# A two-helix minibinder against a DUF1553 protein

The target is a DUF1553 domain-containing protein from Cystobacter fuscus, and the sequence used here may be just one domain of it.

Target sequence: MVVYEPLKTTGATTPNVIDRMALAACARRVSLDVTTPGEALLFKRLELDAQGRLAHREGAPVRDAITSLYQRALLRNPTPTEVDTLSQLSTRMESMGSQTPGRDWMTLACFTVLSSAESVFF

The binder is a 65-residue minibinder that meets the target with two helices.

Starting design: MTEEEEIEKYEKETFRLFKLAKPAFKEMEEESPGSNSPKGKFIKSIAKRLFPKFNKLEEELKKER

Structure prediction before any mutation:
Amino acid sequence: MVVYEPLKTTGATTPNVIDRMALAACARRVSLDVTTPGEALLFKRLELDAQGRLAHREGAPVRDAITSLYQRALLRNPTPTEVDTLSQLSTRMESMGSQTPGRDWMTLACFTVLSSAESVFF
Amino acid sequence: MTEEEEIEKYEKETFRLFKLAKPAFKEMEEESPGSNSPKGKFIKSIAKRLFPKFNKLEEELKKER
Repeated sequence: MVVYEPLKTTGATTPNVIDRMALAACARRVSLDVTTPGEALLFKRLELDAQGRLAHREGAPVRDAITSLYQRALLRNPTPTEVDTLSQLSTRMESMGSQTPGRDWMTLACFTVLSSAESVFF
Repeated sequence: MTEEEEIEKYEKETFRLFKLAKPAFKEMEEESPGSNSPKGKFIKSIAKRLFPKFNKLEEELKKER
């Protein structure tokens, strides 16, 4: 099932509506996964603490989430470099002053992986 | 909420996120051993793919209000 569908009314005046929908898709999916965990697709096993940080930033839950993103979007496992780099991103979101660093990491990881896939199905 | 309002909500969230992500990626790139390292190449590939999308979204949100 597609995660995000094009607008049914195009607003005929802007050819970039499809681009806007693609840019929004990760943020929408993360919101759904966090608010409805029983229906989560991408981020099923991640825990957030009271400050919105990933509870296990350097542990298996984050590595497993990254692996799942690559398997779903690219049909391959991530390299160790890809895992390490994306894992470091969660700490960077905290240091940049994010008020929702765990959710921000999920969205950014989604964008990063999907953008490398050249997939247009989202 | 309408579909347009929903898309706009998530576009604003995405824009907010990108304002944080750009300096994060730049910091990680500066900490890499060099552009030829596997990490440096990966970070540069991310920036090359994502930063134009960030810039395009920013421009469109300024136009649309």

The site is mostly helical. It offers the nonpolar target residues L23, L89, M93, M96, L108 and F111, small hydroxyl-bearing ones such as T85, T112 and S115, and charged ones including D19, R20, R92 and D104.

Nothing here is measured in the laboratory: all structures and effects on binding are model predictions. Each trial changes the running best, initially the starting design, and is compared with it. Mutated positions always belong to the binder, and the residues they contact belong to the target.

## Helix 1 and the target's nonpolar surface

Trial 1 makes F25D, and the predicted affinity trails that of the running best by a wide margin. The binder's F25 lies against the target's L89 and L108, whereas the aspartate variant yields no reliable pose at all. A short, charged side chain probably cannot cover these leucines and is costly to pull out of water. The starting design stays.

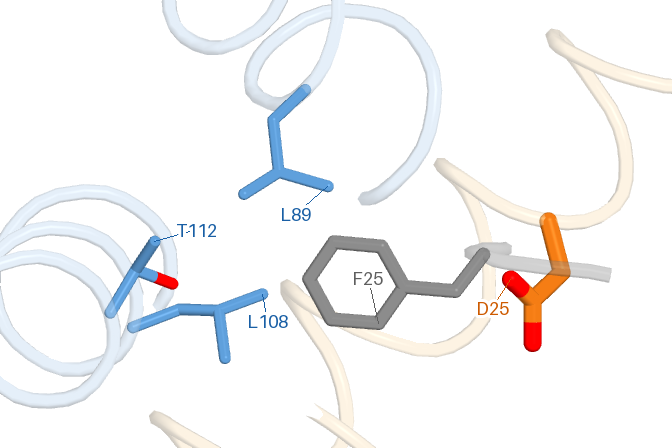
F25D laid onto the earlier design's pose near L89, L108 and T112, with the old side chain gray, the new one orange and target residues blue. The close-ups each come from a single predicted structure, whose polar contacts are dashed; a bond that most other predictions lack is treated as absent in the text.

Trial 2 makes Y10F, and interaction with the target is predicted to be favoured. The tyrosine touches the target's A24, A27, R28 and S31; without the hydroxyl, the ring sits against R20, L23 and A24 instead. The binder's F18 also reaches L23 and its L50 reaches T112, although its E6 loses a salt bridge to R28. A wholly nonpolar ring seems to settle better here. Y10F is carried forward.

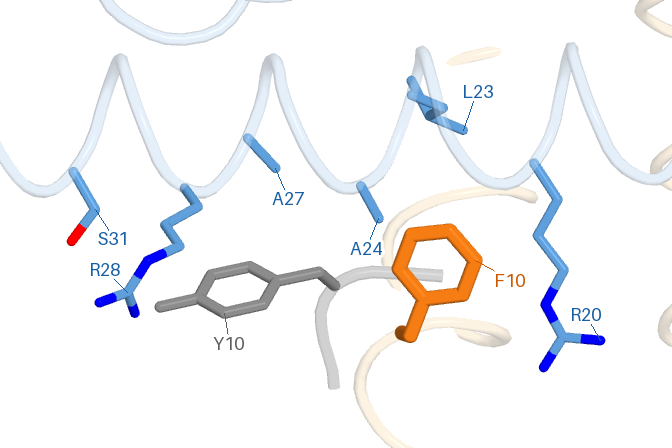
Y10F with target residues R20, L23, A24, A27, R28 and S31.

Trial 3 combines L20I, F42E and K56N, after which the binder is predicted to bind tighter. The isoleucine keeps the target's M93 and S98 but leaves M96. The glutamate lies against T81 and T85, close to the like charge of E82, and the asparagine only grazes N16, which the lysine rested on. The binder's K39 and K53 gain packing, but the contacts single out no cause. All three mutations enter the running best.

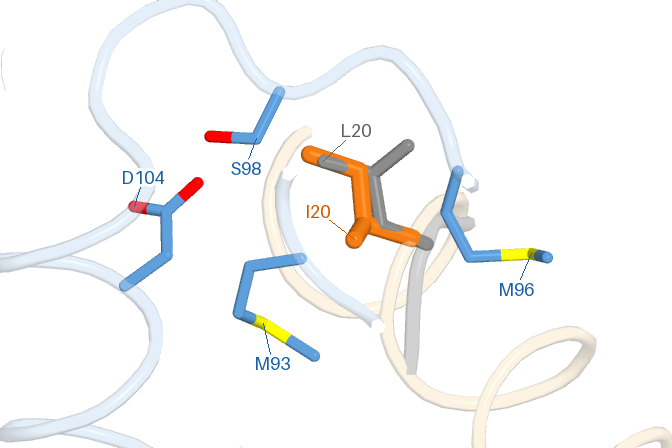
L20I with target residues M93, M96, S98 and D104.

## Helix 2 and the polar contacts

Trial 4 combines R16N, K53R and E64A, and predicted binding deteriorates. The binder's R16 and E64 form salt bridges with the target's D104 and R20, respectively, and neither replacement holds a contact. Arginine at 53 keeps the bridge to D19 and adds a hydrogen bond to the S115 backbone, but leaves F111. Losing two charge pairs is a plausible cost, though neither is tested alone. The set is dropped.

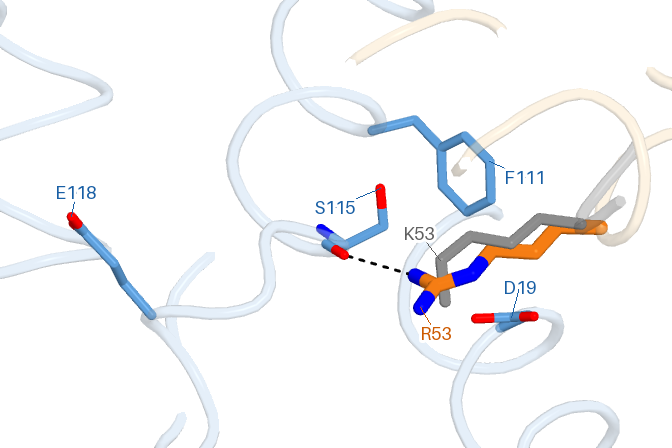
K53R with target residues D19, F111, S115 and E118.

Trial 5 makes L57F, and the computed affinity falls below that of the running best. Both side chains lean on the target's R20, but with phenylalanine present the binder's E64 loses its salt bridge to that arginine. The ring may crowd this corner, so leucine stays.

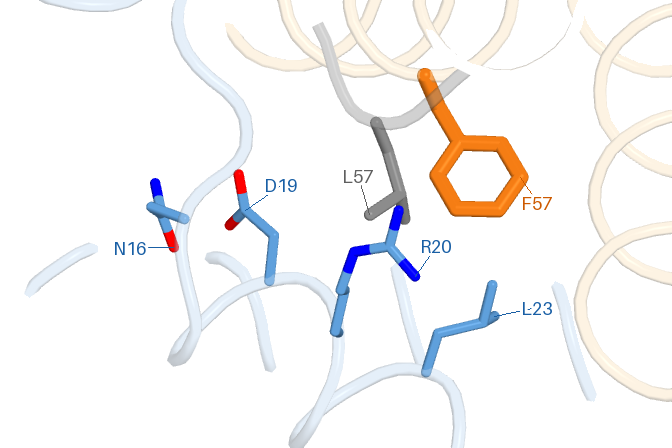
L57F with target residues N16, D19, R20 and L23.

Trial 6 brings K39Q, E42N and L50Y, and interaction is predicted to be strongly disfavoured. Glutamine gives up the lysine's hydrogen bond to the target's Q88, while asparagine forms new ones to T85 and the T81 backbone. Tyrosine abandons the leucine's contact with F111 and bonds to the backbone of T112 and S116, as the binder's R49 loses its bonds to T112 and S115. The new polar contacts apparently fail to repay what is displaced, and none of the mutations is kept.

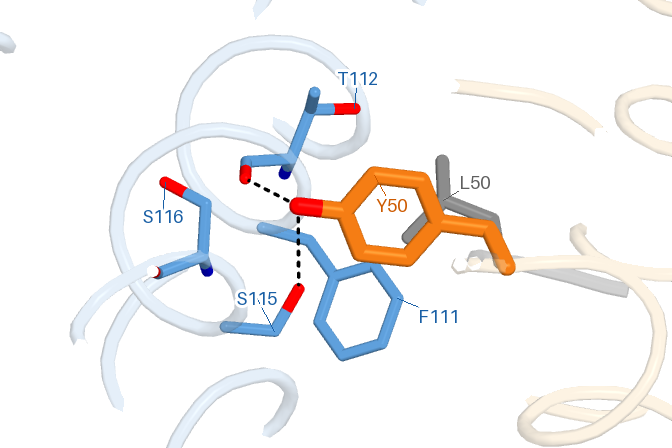
L50Y with target residues F111, T112, S115 and S116.

Trial 7 combines M28I, R49V and E60T, after which the model expects looser binding. Isoleucine retains the target's Q88, L89 and R92 but misses T85, which the longer methionine reaches. Valine makes no lasting contact where arginine bonded to S115 and the T112 backbone. Threonine adds a hydrogen bond to N16, but the binder's K39 lets go of D84 and Q88. Shorter reach at 28 or 49 could explain the decline, and the running best stands.

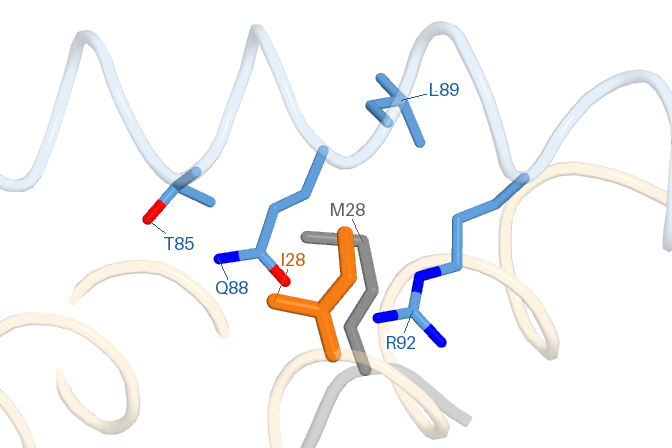
M28I with target residues T85, Q88, L89 and R92.

## Around the target's L108 and S115

Trial 8 brings L17R, P23W and I46L, and predicted binding deteriorates sharply. Arginine keeps the leucine's neighbours, the target's D104, T107 and L108, and adds a salt bridge to D104. Tryptophan touches M96, as proline does, while leucine at 46 loosens the isoleucine's contact with T85 and T112. A charge beside L108 or poorer packing at 46 may outweigh the new bridge, but the effects cannot be separated. The variant is set aside.

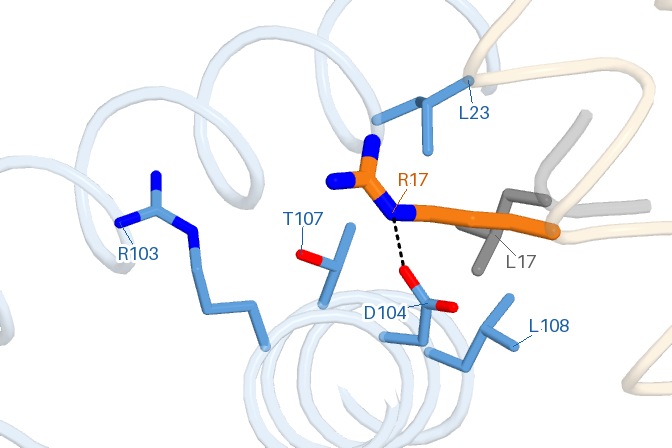
L17R with target residues L23, R103, D104, T107 and L108.

Trial 9 combines P23R, R49K and K53V, and the predicted affinity trails that of the running best. Arginine at 23 still meets the target's M96. Lysine at 49 loses the hydrogen bonds to T112 and S115 and merely brushes S119. Valine at 53 touches D19 and F111 but cannot form the lysine's salt bridge to D19. This stretch of helix 2 seems less well anchored, and nothing is carried forward.

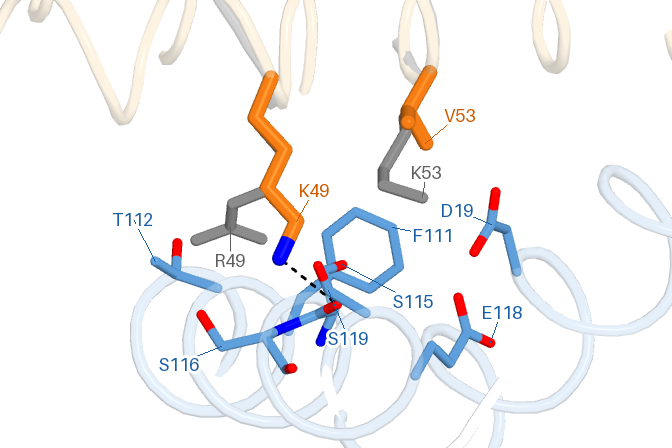
K53V and R49K with target residues D19, F111, T112, S115, S116, E118 and S119.

Trial 10 brings E42F, R49L and K53R, and interaction is predicted to be favoured. The restored phenylalanine lies against the target's E82 and T85, removing a clash of like charges with E82. Leucine trades the arginine's hydrogen bonds for packing on S115 and S116. Arginine at 53 now bridges both D19 and E118 while keeping F111, as its broad charged tip allows. K53R also appears in trial 4, with a different result, so credit belongs to the combination, which becomes the running best.

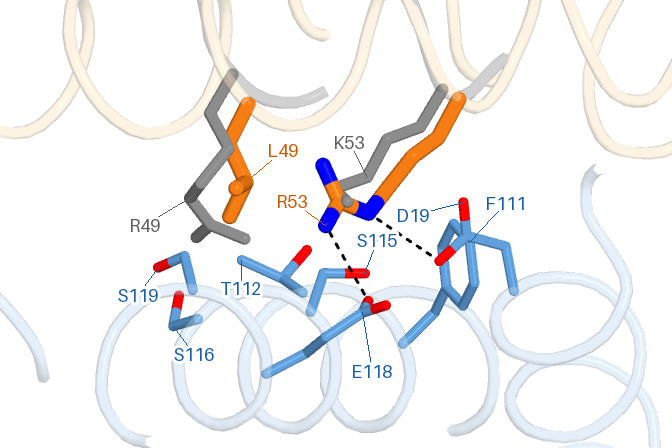
K53R and R49L with target residues D19, F111, T112, S115, S116, E118 and S119.

## The leucines of helix 2

Trial 11 makes L57Y, after which the binder is predicted to bind far more loosely. Leucine rests on the target's D19 and R20. Tyrosine keeps both, bonds to their backbone and reaches L23, but the binder's F10 loses contact with R20. As with phenylalanine, a bulky ring seems to disturb its neighbours. Leucine is retained.

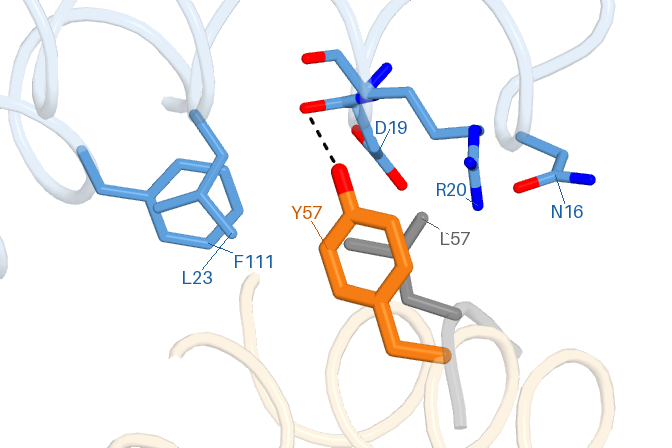
L57Y with target residues N16, D19, R20, L23 and F111.

Trial 12 makes L50Y alone, and predicted binding deteriorates greatly. Tyrosine keeps the leucine's contacts with the target's F111 and T112 and adds hydrogen bonds to T112 and the L108 backbone. Around it, however, the binder's F18 leaves L23, its L49 leaves S116 and its R53 leaves S115. The larger side chain probably disrupts a close fit, and could alone account for trial 6. It is not kept.

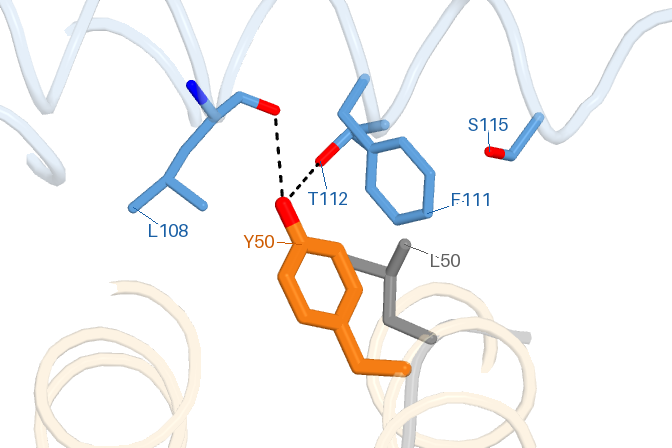
L50Y with target residues L108, F111, T112 and S115.

Trial 13 joins L50Y with N55H and E59K, and the computed affinity lies far below that of the running best. Positions 55 and 59 make no stable target contact before or after. Tyrosine again bonds to the target's T112 and L108 backbone, and the binder's L49, R53 and F54 each lose packing. Given trial 12, tyrosine is the likely cause, and the set is dropped.

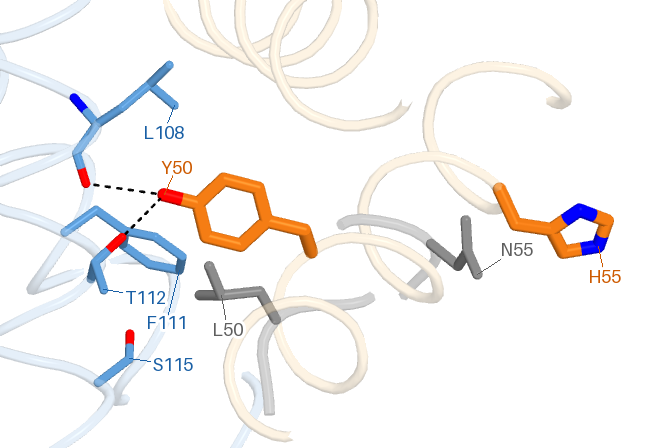
L50Y and N55H with target residues L108, F111, T112 and S115.

Trial 14 combines F15R, E27Q and L50Y, and interaction is predicted to be heavily disfavoured. Position 15 stays off the target, and glutamine replaces a salt bridge to the target's R92 with a hydrogen bond. Tyrosine now turns from F111 toward S116, while the binder's L49 loses both its serine contacts. Neither orientation of the ring seems to fit, so the running best holds.

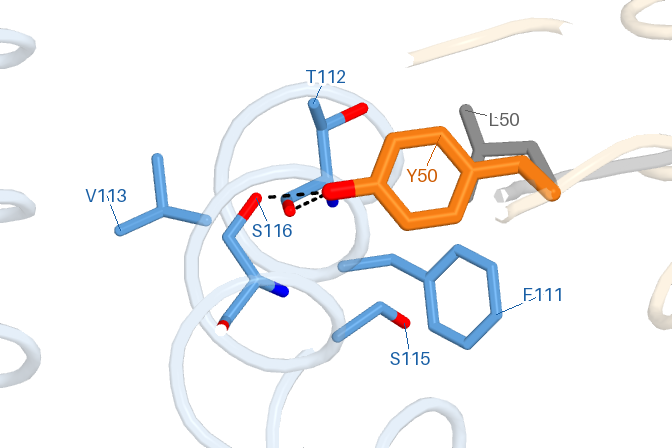
L50Y with target residues F111, T112, V113, S115 and S116.

Trial 15 brings L57F, E59K and K63E, after which the model expects looser binding. Phenylalanine touches the target's D19 and R20 just as leucine does, and the two charge reversals lie off the interface. The contacts do not explain the decline, although it agrees with L57F alone in trial 5. The variant is not adopted.

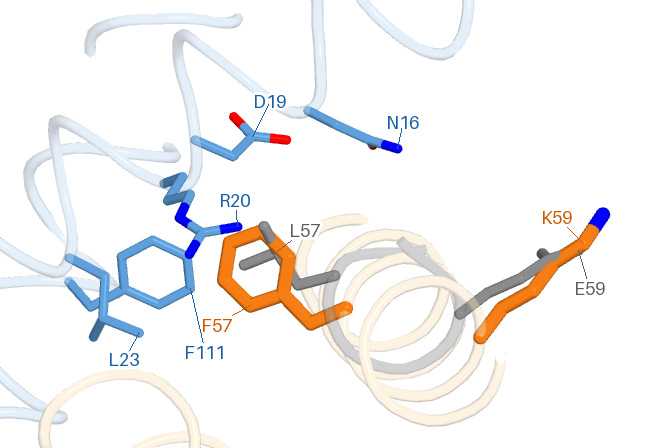
L57F and E59K with target residues N16, D19, R20, L23 and F111.

## The two ends of helix 1

Trial 16 combines E27S, E31K and E64M, and predicted binding persists about unchanged. Both salt bridges to the target's R92 disappear, the lysine puts a like charge beside it, and methionine gives up the bridge to R20. These pairs may contribute little because water competes for them, or new packing by the binder's F25 and F54 on L108 may compensate. The running best stays.

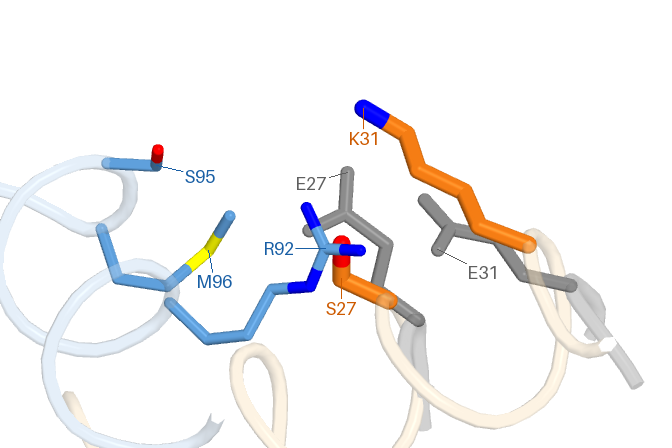
E27S and E31K with target residues R92, S95 and M96.

Trial 17 makes E27Q alone, and the predicted affinity roughly equals that of the running best. Glutamine exchanges the salt bridge for hydrogen bonds to the target's R92 and S95 and still touches M96. A negative charge therefore seems optional here, but with no clear gain, glutamate remains.

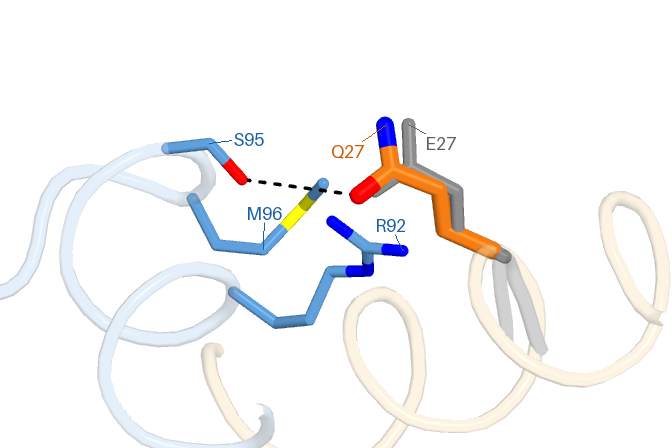
E27Q with target residues R92, S95 and M96.

Trial 18 combines F10R, F54T and N56Q, and interaction is predicted to be strongly disfavoured. Arginine loses the ring's hold on the target's R20, L23 and A24, and threonine loses contact with F111. Glutamine gains a hydrogen bond to N16, but the pose shifts and the binder's I43, L49 and L50 lose packing. Removing two aromatic supports is the likeliest explanation, though their shares are unknown. The set is dropped.

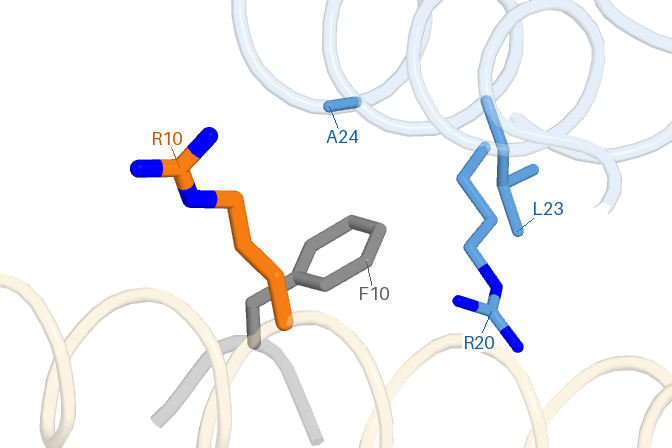
F10R with target residues R20, L23 and A24.

## What this target wants from a binder

The overall best is the design from trial 10. It carries Y10F, L20I, R49L, K53R and K56N, and is predicted to bind far better than the start, with a confidently modelled interface.

Final design: MTEEEEIEKFEKETFRLFKIAKPAFKEMEEESPGSNSPKGKFIKSIAKLLFPRFNNLEEELKKER

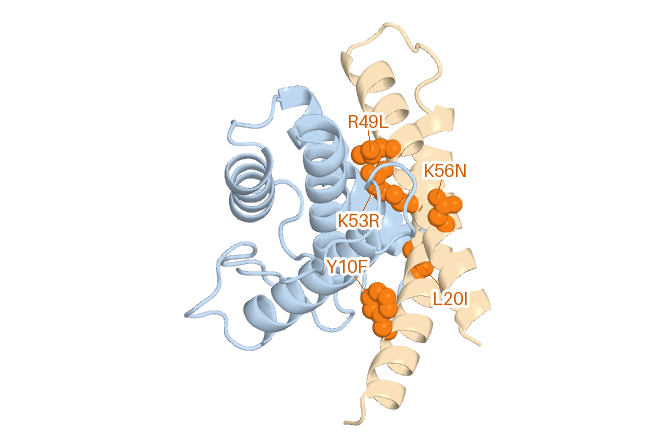
The final complex, with the target pale blue, the binder pale orange and side chains that differ from the start shown as orange spheres.

The predictions favour a well-fitted nonpolar face. Single mutations support phenylalanine at binder position 10 beside the target's L23, phenylalanine at 25 against L89, leucine at 50 against F111 and T112, and leucine at 57 beside D19 and R20. Grouped mutations suggest, less firmly, keeping the binder's L17, M28, I46 and F54.

Around that face, the predictions favour F42, L49 and R53 together on the binder, with the arginine spanning the target's D19 and E118. The binder's R16, paired with D104, may also be worth keeping, whereas the charges at 27, 31 and 64 appear negotiable.

The changes to avoid are aspartate at 25, tyrosine at 50 and either tested ring at 57. In these models, an extra hydrogen bond or salt bridge is seldom worth disturbing the packing around it.